# Antibody variants against dynein light chain roadblock

The target was dynein light chain roadblock from Fornicata: MNDVEATIKRISTHPGVQGLLVLMDDGTVIRSTFDDEMTARYVKLVSSYTVLSRSAIRDIDPTNELNYVRIRSDKREIICIPEGKYFIIAVTSMDAEFKP

The starting Fv, numbered sequentially along each chain, was: VH: QVQLVESGGGVVRPGRSLRLSCAASGFRFGYSQMNWVRQAPGKGLEWVAYINYNGLVKYYRDSVKGRFTISRDDSKNTLYLQMNSLRTEDTAVYYCARLDPPYNYNGKRPPYKGVWGLGTTVTVSS VL: DIVMTQSPLSLSVTPGEPASISCRSSQSVVIEEDTTFLDWYLQKPGHSPQLLIYLASNRASGVPDRFSGSGSGTEYTLKISRVEAEDVGVYYCMQSLEHPRTFGQGTKLEIK

Backbone model:
Amino acid sequence: MNDVEATIKRISTHPGVQGLLVLMDDGTVIRSTFDDEMTARYVKLVSSYTVLSRSAIRDIDPTNELNYVRIRSDKREIICIPEGKYFIIAVTSMDAEFKP
Amino acid sequence: QVQLVESGGGVVRPGRSLRLSCAASGFRFGYSQMNWVRQAPGKGLEWVAYINYNGLVKYYRDSVKGRFTISRDDSKNTLYLQMNSLRTEDTAVYYCARLDPPYNYNGKRPPYKGVWGLGTTVTVSS
Amino acid sequence: DIVMTQSPLSLSVTPGEPASISCRSSQSVVIEEDTTFLDWYLQKPGHSPQLLIYLASNRASGVPDRFSGSGSGTEYTLKISRVEAEDVGVYYCMQSLEHPRTFGQGTKLEIK
């Protein structure tokens, strides 16, 4: 738990971060800076492709582990960080130099 | 009006099957995690099964694993429990429930009111 | 499995007097200091359960101020400051941190 809290603090204080979500591996939302509608959208979409990405990395090399998934769009980046049995989702601006 | 209504209960002999349905209204069912909870006559509450919002993560209590299947149809806003190989100890009132606590929203928690159905009775007897 | 143990299992209370119900978990149900996956439910006679307290200390919508929850780690308490006739029923604690979700045995509250 302390590692997750430390990661949340580090991300929350980064100037380019526009929003943050924390959820458990069963999809339970722990914390969100977004309203209910956006939270639901992020949870449904991001958790799905992150699970697939984790499986792909392990399929290619079973001794490897996914650190994060970064999706860059015209307007923002969405970064999902698996942390133990949690997923941390950060949304950053395009002019931010956020490093997970 | 947030509402859950169960149906499909009845009286059956051991070894038979029943399918319970739970119709949801008044909230975004497709973004909710759902549970079945049962209560045997004169007994306490017992969690039975869980399904996440997209239906890909399911959990069962050990005593029903392999016999019961939870599922959802978001186009019909309906939760299901398929109960096979029923035993007398499965006799209970079955509730569907949204048990997820609200999350921390910018240091605050929104008002919350949990949702349980009215229950449907399943009786398994010879 | 996280085992939830309630005490007392039965409580007889004079109207207007306080009541207190304890719930102990076999392991911590806390993720963060402000996120404790411990809820309290009341099942009135002939009714389905209803949420009273969520995340250890938050009153659900429509629940009177006389109900309060507290606790940390593995020990939790539901208090009713002034019991009323409508408070009769069975009270359950539940943890929602892990699967399987687990309930306490229930505490039956009666009016003396």
């Amino acid at each position: 738990m302390n590692d997750v809290e430390a990661t949340i603090k580090r991300i929350s204080t980064h100037p380019g971060v526009q929003g943050l979500l924390v959820l458990m591996d069963d999809g339970t939302v722990i914390r969100s800076t977004f309203d209910d509608e956006m939270t639901a959208r992020y949870v449904k979409l991001v958790s799905s492709y992150t699970v697939l990405s984790r499986s792909a990395i392990r399929d290619i090399d079973p001794t490897n582990e996914l650190n994060y998934v970064r999706i860059r769009s015209d307007k923002r980046e969405i970064i999902c960080i698996p942390e133990g049995k949690y997923f941390i989702i950060a949304v950053t601006s395009m002019d931010a130099e956020f490093k997970p | 009006q947030v509402q859950l209504v169960e149906s499909g209960g009845g009286v059956v002999r051991p070894g038979r099957s029943l399918r319970l349905s739970c119709a949801a209204s008044g909230f975004r069912f497709g973004y909710s995690q759902m549970n079945w909870v049962r209560q045997a006559p004169g007994k306490g509450l017992e969690w039975v099964a869980y399904i996440n919002y997209n239906g890909l993560v399911k959990y069962y209590r050990d005593s029903v694993k392999g016999r019961f299947t939870i599922s959802r149809d978001d186009s019909k806003n309906t939760l299901y429990l398929q109960m096979n190989s029923l035993r007398t100890e499965d006799t209970a009132v079955y509730y569907c429930a949204r048990l997820d606590p609200p999350y921390n929203y910018n240091g605050k928690r929104p008002p919350y009111k949990g949702v349980w159905g009215l229950g449907t009775t399943v009786t398994v007897s010879s | 499995d996280i085992v939830m143990t309630q005490s007392p299992l039965s409580l007889s209370v004079t109207p207007g007097e306080p009541a207190s119900i304890s719930c102990r978990s076999s392991q911590s149900v806390v993720i963060e200091e402000d996120t404790t996956f411990l809820d309290w439910y009341l099942q009135k006679p002939g009714h389905s359960p209803q949420l009273l307290i969520y995340l250890a200390s938050n009153r659900a919508s429509g629940v009177p101020d006389r109900f309060s929850g507290s606790g940390s780690g593995t020990e939790y308490t539901l208090k009713i400051s002034r019991v009323e006739a409508e408070d009769v029923g069975v009270y359950y604690c539940m943890q929602s941190l892990e699967h399987p979700r687990t309930f306490g045995q229930g505490t039956k509250l009666e009016i003396k």

All structures and binding outcomes here were computed predictions, and none was measured in an assay.

## The VH loops

Round 1 tried VH Y105R, replacing a tyrosine that lay against target T33, F34 and D35. The predicted verdict was neutral, so the start remained the working design. Arginine formed a salt bridge with target D36, which may have roughly repaid the lost ring packing.

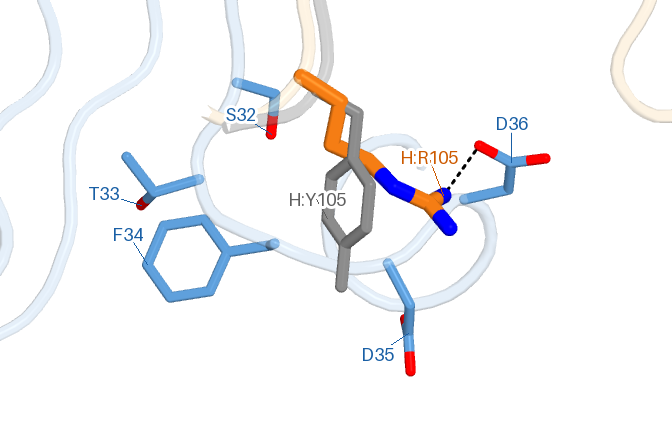
VH Y105R beside target S32 to D36, with the old side chain gray, the new one orange and target residues blue. Here and below, any dashes link polar atoms that lie close in one sampled model; the description keeps to bonds found in a majority of the models.

Round 2 paired VH N54L with VH N106H. VH N54 had grazed target S48, while VH N106 touched target T33 and shared a backbone hydrogen bond with target S32. Relative to the working design, predicted binding deteriorated sharply. No reliable pose emerged, and this round alone could not separate the two replacements.

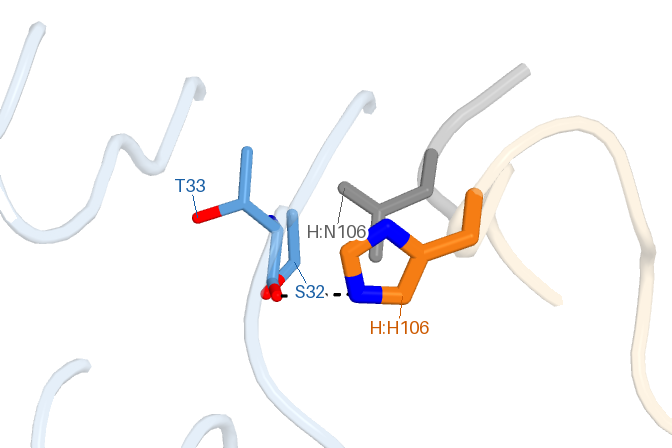
VH N106H beside target S32 and T33.

Round 3 combined VH R28D and VH Y53F. The arginine had brushed target E37, and the tyrosine lay against target V43 and K44, hydrogen bonding to the V43 backbone. Against this target, the pair was computed to be strongly unfavorable. The charge reversal or the missing hydroxyl could have mattered, but there was no trustworthy pose to inspect.

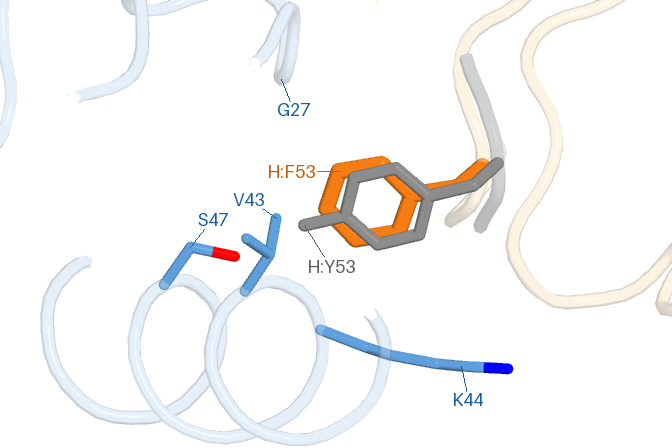
VH Y53F near target G27, V43, K44 and S47.

Round 4 made VH G30D and VH Y103F. The glycine had just reached target K44, while the tyrosine covered target V29, I30, S32 and T39 and hydrogen bonded to D36. The predicted verdict was a gain, and both replacements entered the working design. Phenylalanine kept the packing and touched target D36 without the bond. VH D30 still only grazed target K44, but framework VH D74 gained a salt bridge to that lysine, and VH V57 met target D26. Extra negative charge near the lysine may have helped, although neither replacement was tested alone.

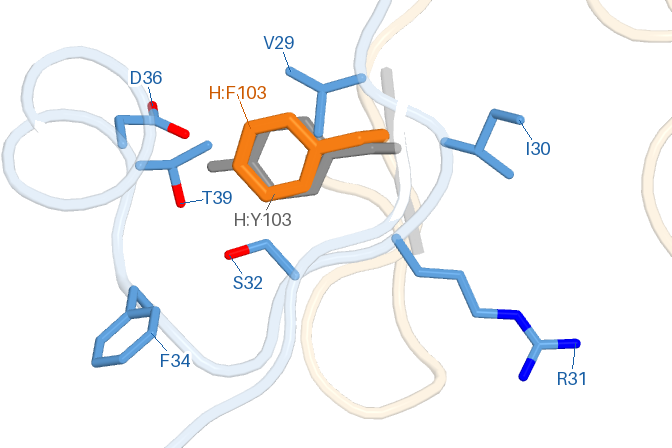
VH Y103F among target V29, I30, S32, D36 and T39.

## Contacts from both chains

Round 5 tested VH Y50S with VL I31L. The tyrosine had rested on target D26 and bonded to its backbone, and the isoleucine sat against target M24, I30 and Y86. Modelled binding fell far below that of the working design. The complex could not be placed reliably. Serine plausibly lacked the reach and surface of tyrosine, though its share of the loss was unresolved.

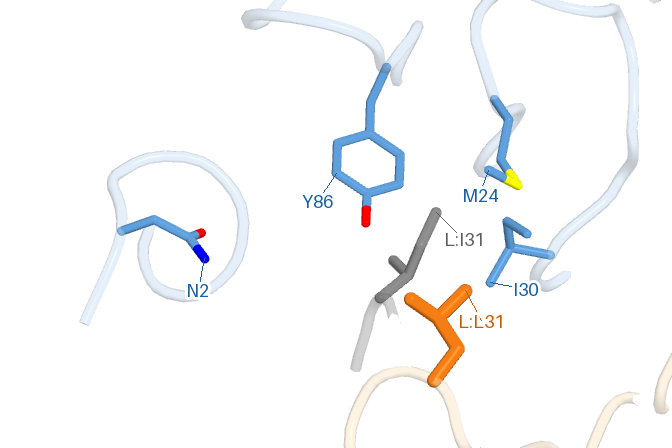
VL I31L near target M24, I30 and Y86.

Round 6 introduced VH D30Q and VH F103N. The aspartate had skimmed target K44, and the phenylalanine covered target V29, I30, S32, D36 and T39. The prediction was strongly unfavorable, with no dependable pose. A small polar amide probably could not fill the ring's partly hydrophobic site, but the lost charge may also have counted.

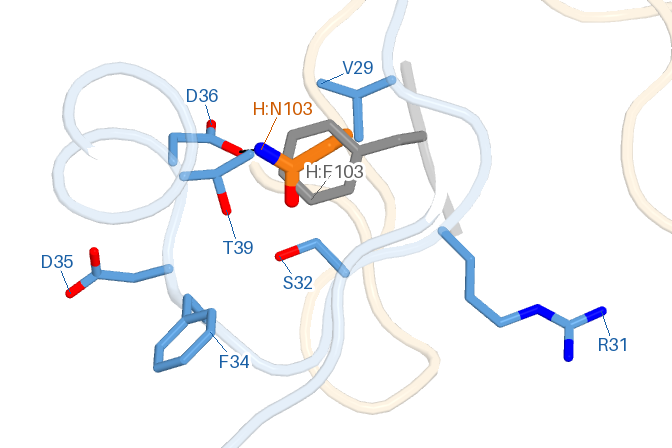
VH F103N near target V29, S32, D36 and T39.

## CDR-H2 and the CDR-H3 strand contact

Round 7 made VH N54T and VH N104E. VH N54 had leaned on target K44, hydrogen bonding to its backbone and to S48. VH N104 had paired backbone to backbone with target I30 and S32 and touched R31. The predicted verdict was a loss. Threonine kept only the packing, glutamate barely reached the strand, and VH N106 lost its hold on target S32 and T33. Weaker strand pairing may have outweighed new contacts with target G27 and N2.

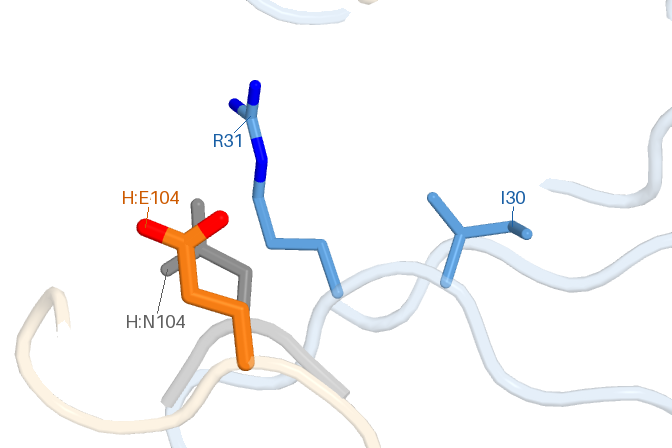
VH N104E beside target I30 and R31.

Round 8 combined VH N54E, at the same contact with target K44 and S48, and VH F103Y, where the ring covered the patch around target V29. Predicted binding deteriorated relative to the working design. Tyrosine regained its bond to target D36. Glutamate held target K44 but lost S48, as did VH L56, and VH Q33 lost its bond to the target T28 backbone. The longer acid may have fitted this helix poorly.

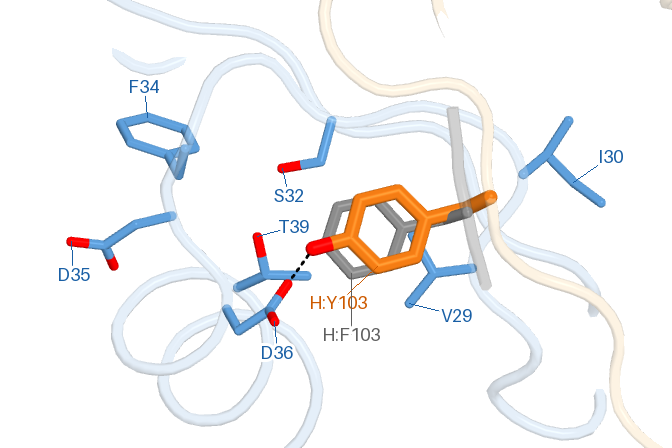
VH F103Y among target V29, I30, S32 and D36.

Round 9 tried VH N106P alone, where asparagine had bonded through its backbone to target S32 and touched T33. It was computed to be highly unfavorable, leaving no credible pose. Strand pairing probably depended on precise loop geometry here, which proline, with its constrained ring and missing amide hydrogen, could disturb.

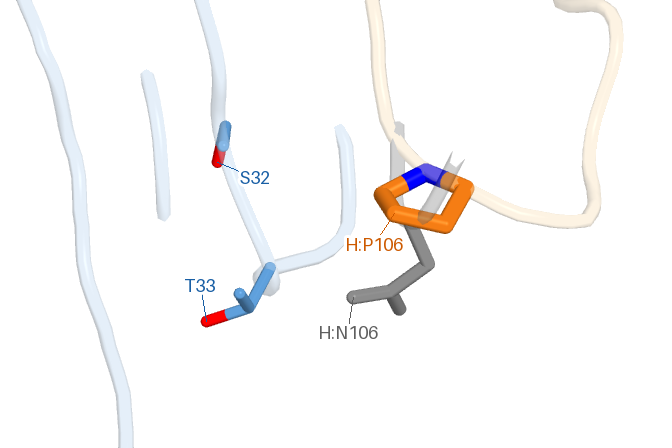
VH N106P beside target S32 and T33.

Round 10 tested VH N52Y, replacing an asparagine that only brushed target D26. The predicted verdict was a large loss. No reliable complex was obtained, but the ring may have been too bulky. A residue with little target contact can still have little room around it.

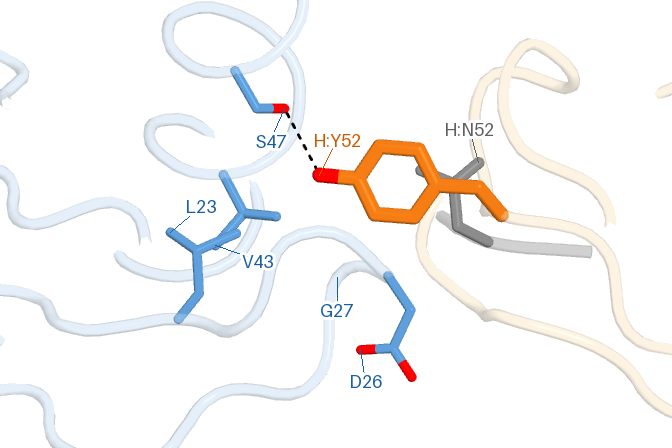
VH N52Y near target D26, G27, V43 and S47.

Round 11 paired VH D30A with VH N54D. The original aspartate had grazed target K44, and the asparagine had bonded to target K44 and S48. Expected binding dropped steeply from the working design, and the pose was uncertain. Aspartate cannot donate side-chain hydrogen bonds as asparagine does, a possible cause that was not separated from the alanine's effect.

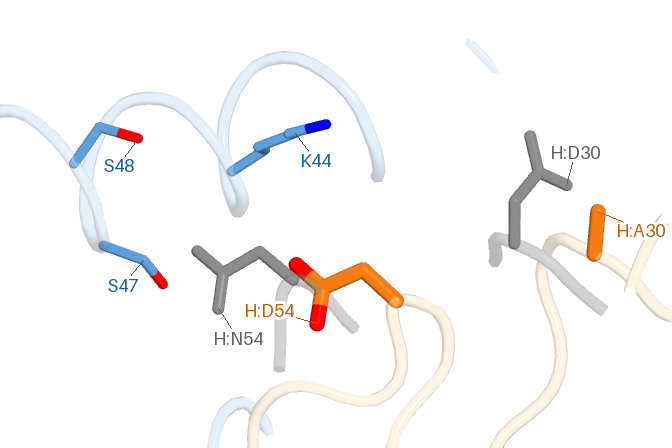
VH N54D and VH D30A near target K44, S47 and S48.

Round 12 isolated VH N106H at the contact with target S32 and T33. The prediction was strongly unfavorable, again without a dependable pose. This replacement could therefore have sufficed for the loss in round 2. Since histidine and proline both failed, asparagine's own shape or hydrogen bonding probably supported the loop.

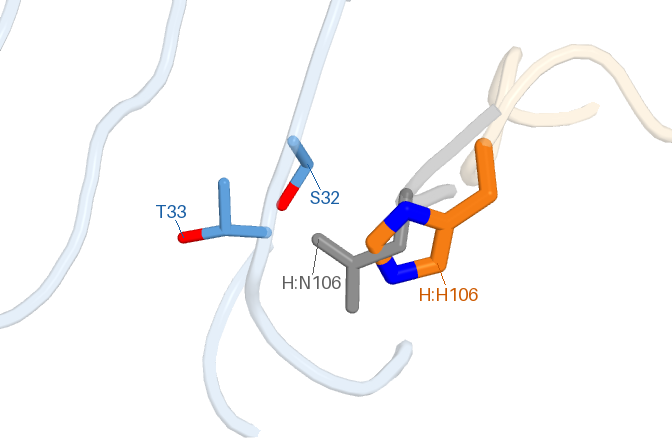
VH N106H next to target S32 and T33.

## The CDR-L1 patch

Round 13 made VL I31Y, where isoleucine had nestled against target M24, I30 and Y86. The predicted verdict was a loss. Tyrosine retained only target Y86, although VL F37 picked up target M24. A flat, larger ring seemingly fitted this patch less well than a branched aliphatic chain.

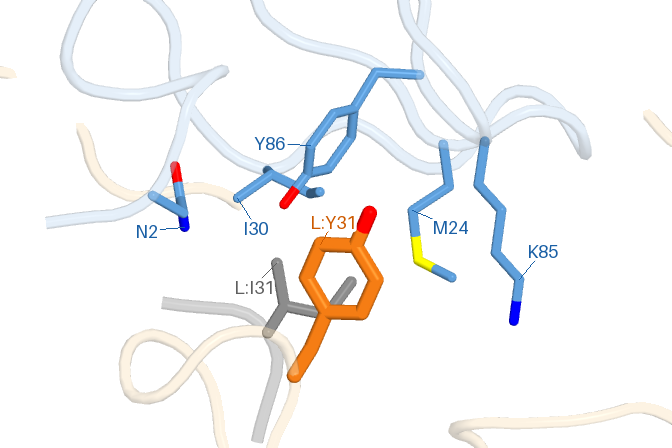
VL I31Y near target M24, I30 and Y86.

## Around target D26 and G27

Round 14 combined VH Y53Q and VH F103Y. The outgoing tyrosine had touched target G27 and V43, and the phenylalanine covered target V29, I30, S32, D36 and T39. Predicted binding improved, and both joined the working design. Glutamine hydrogen bonded to the target G27 backbone, VH Y103 bonded to target D36, and VL F37 reached target T28, while VH Q33 lost a backbone bond there. The new polar contacts may have helped, but VH F103Y had also appeared in a losing pair, so neither replacement earned sole credit.

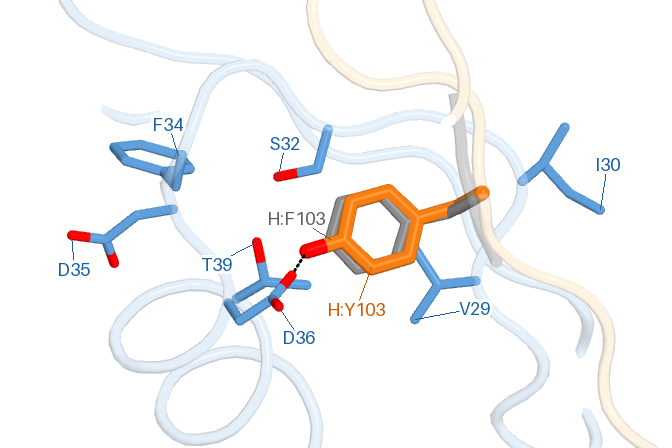
VH F103Y beside target V29, I30, S32, D36 and T39.

Round 15 tried VH N52D, at the asparagine that skimmed target D26. It was computed to be favorable and was carried forward. Aspartate also barely reached target D26, and nearness to a like charge did not explain the gain. The effect may have been indirect: VH Y31 gained a hydrogen bond to target E37, and VH N54 moved its bond from target S48 to S47 while packing against S48.

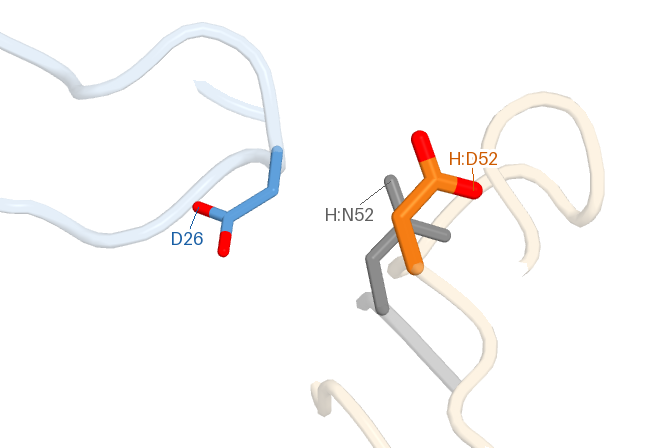
VH N52D beside target D26.

## Across the target's helix and strands

Round 16 made VH N54Q and VH Y105G. The asparagine had engaged target K44, S47 and S48, and the tyrosine lay over target T33, F34 and D35. The predicted verdict was a large loss. Glutamine kept most contacts, bonding to target S48 instead of S47, whereas glycine merely grazed target S32. VL E33 took over the salt bridge to target R31 from VL E32. Lost ring packing and a looser loop were plausible causes, though not isolated.

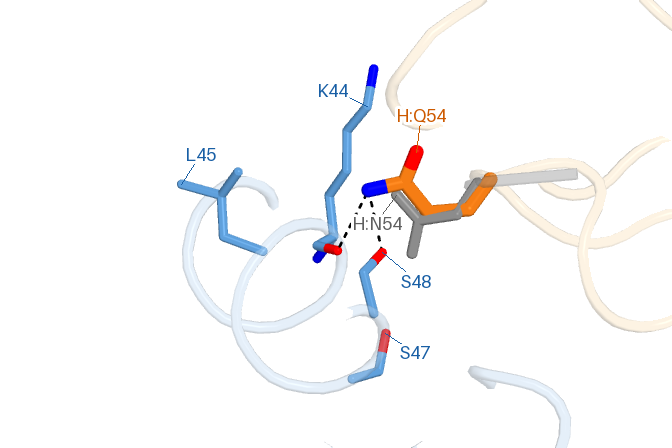
VH N54Q near target K44, S47 and S48.

Round 17 paired VH Y50W with VL I31L. The tyrosine had touched target D26 and bonded to its backbone, and the isoleucine by then met target M1, I30 and Y86. Modelled binding deteriorated relative to the working design. Leucine found similar packing, on target M24, I30 and Y86. Tryptophan touched target D26 without the bond, and VH Q53, L56 and V57 all lost contacts, suggesting that the bigger ring displaced CDR-H2.

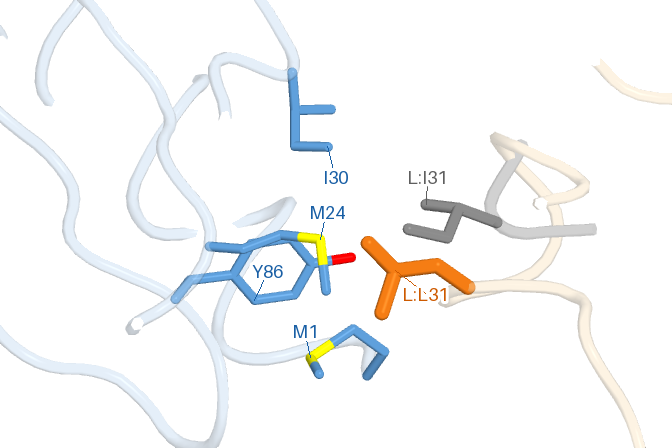
VL I31L among target M1, M24, I30 and Y86.

Round 18 tested VH D52N with VH N104Y. The aspartate had brushed target D26, and the asparagine had paired with the backbone of target I30 and S32 and touched R31. The prediction was unfavorable. VH N52 remained at the fringe of target D26, tyrosine kept only the bond to target S32, and VH N54 lost target S47 and S48. Undoing round 15 and shortening the strand pairing probably both contributed.

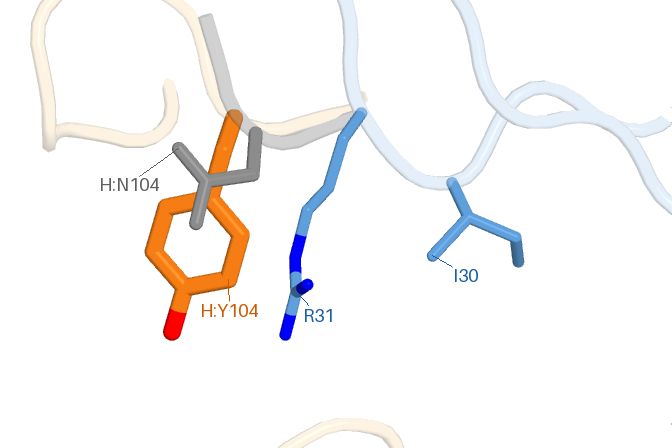
VH N104Y beside target I30 and R31.

## The whole interface

The best design came from round 15 and differed from the start by VH G30D, N52D and Y53Q: VH: QVQLVESGGGVVRPGRSLRLSCAASGFRFDYSQMNWVRQAPGKGLEWVAYIDQNGLVKYYRDSVKGRFTISRDDSKNTLYLQMNSLRTEDTAVYYCARLDPPYNYNGKRPPYKGVWGLGTTVTVSS VL: DIVMTQSPLSLSVTPGEPASISCRSSQSVVIEEDTTFLDWYLQKPGHSPQLLIYLASNRASGVPDRFSGSGSGTEYTLKISRVEAEDVGVYYCMQSLEHPRTFGQGTKLEIK

Its predicted binding was far better than the start's, with moderate confidence in the modelled interface.

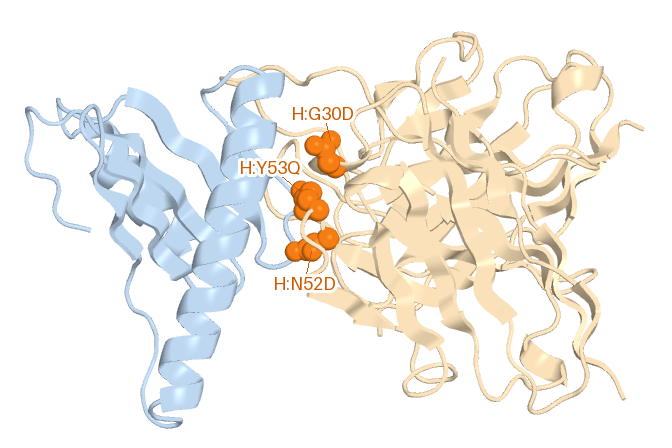
The final complex, with the target pale blue, the binder pale orange and side chains differing from the start as orange spheres.

The predictions favored a CDR-H3 that paired with the target's I30 to S32 strand through VH N104, flanked by aromatic rings at VH 103 and 105, although arginine was tolerated at 105. They also favored asparagine at VH 106, even though it was not a main contact in the final model.

Around target D26 and G27, the preferred set was VH Y50, D52 and Q53, supported by VL H99 and R101. Along the target's E37 to L52 stretch, it was VH D30, Y31, N54, L56 and D74. A branched hydrophobe at VL 31 suited the patch around target I30 and Y86, with VL E32 pairing with target R31.

The predictions argued against tyrosine at VH 52 or VL 31, and against histidine or proline at VH 106. On evidence from paired replacements only, they also discouraged small residues at VH 103 or 105 and departures from VH Y50, N54 or N104.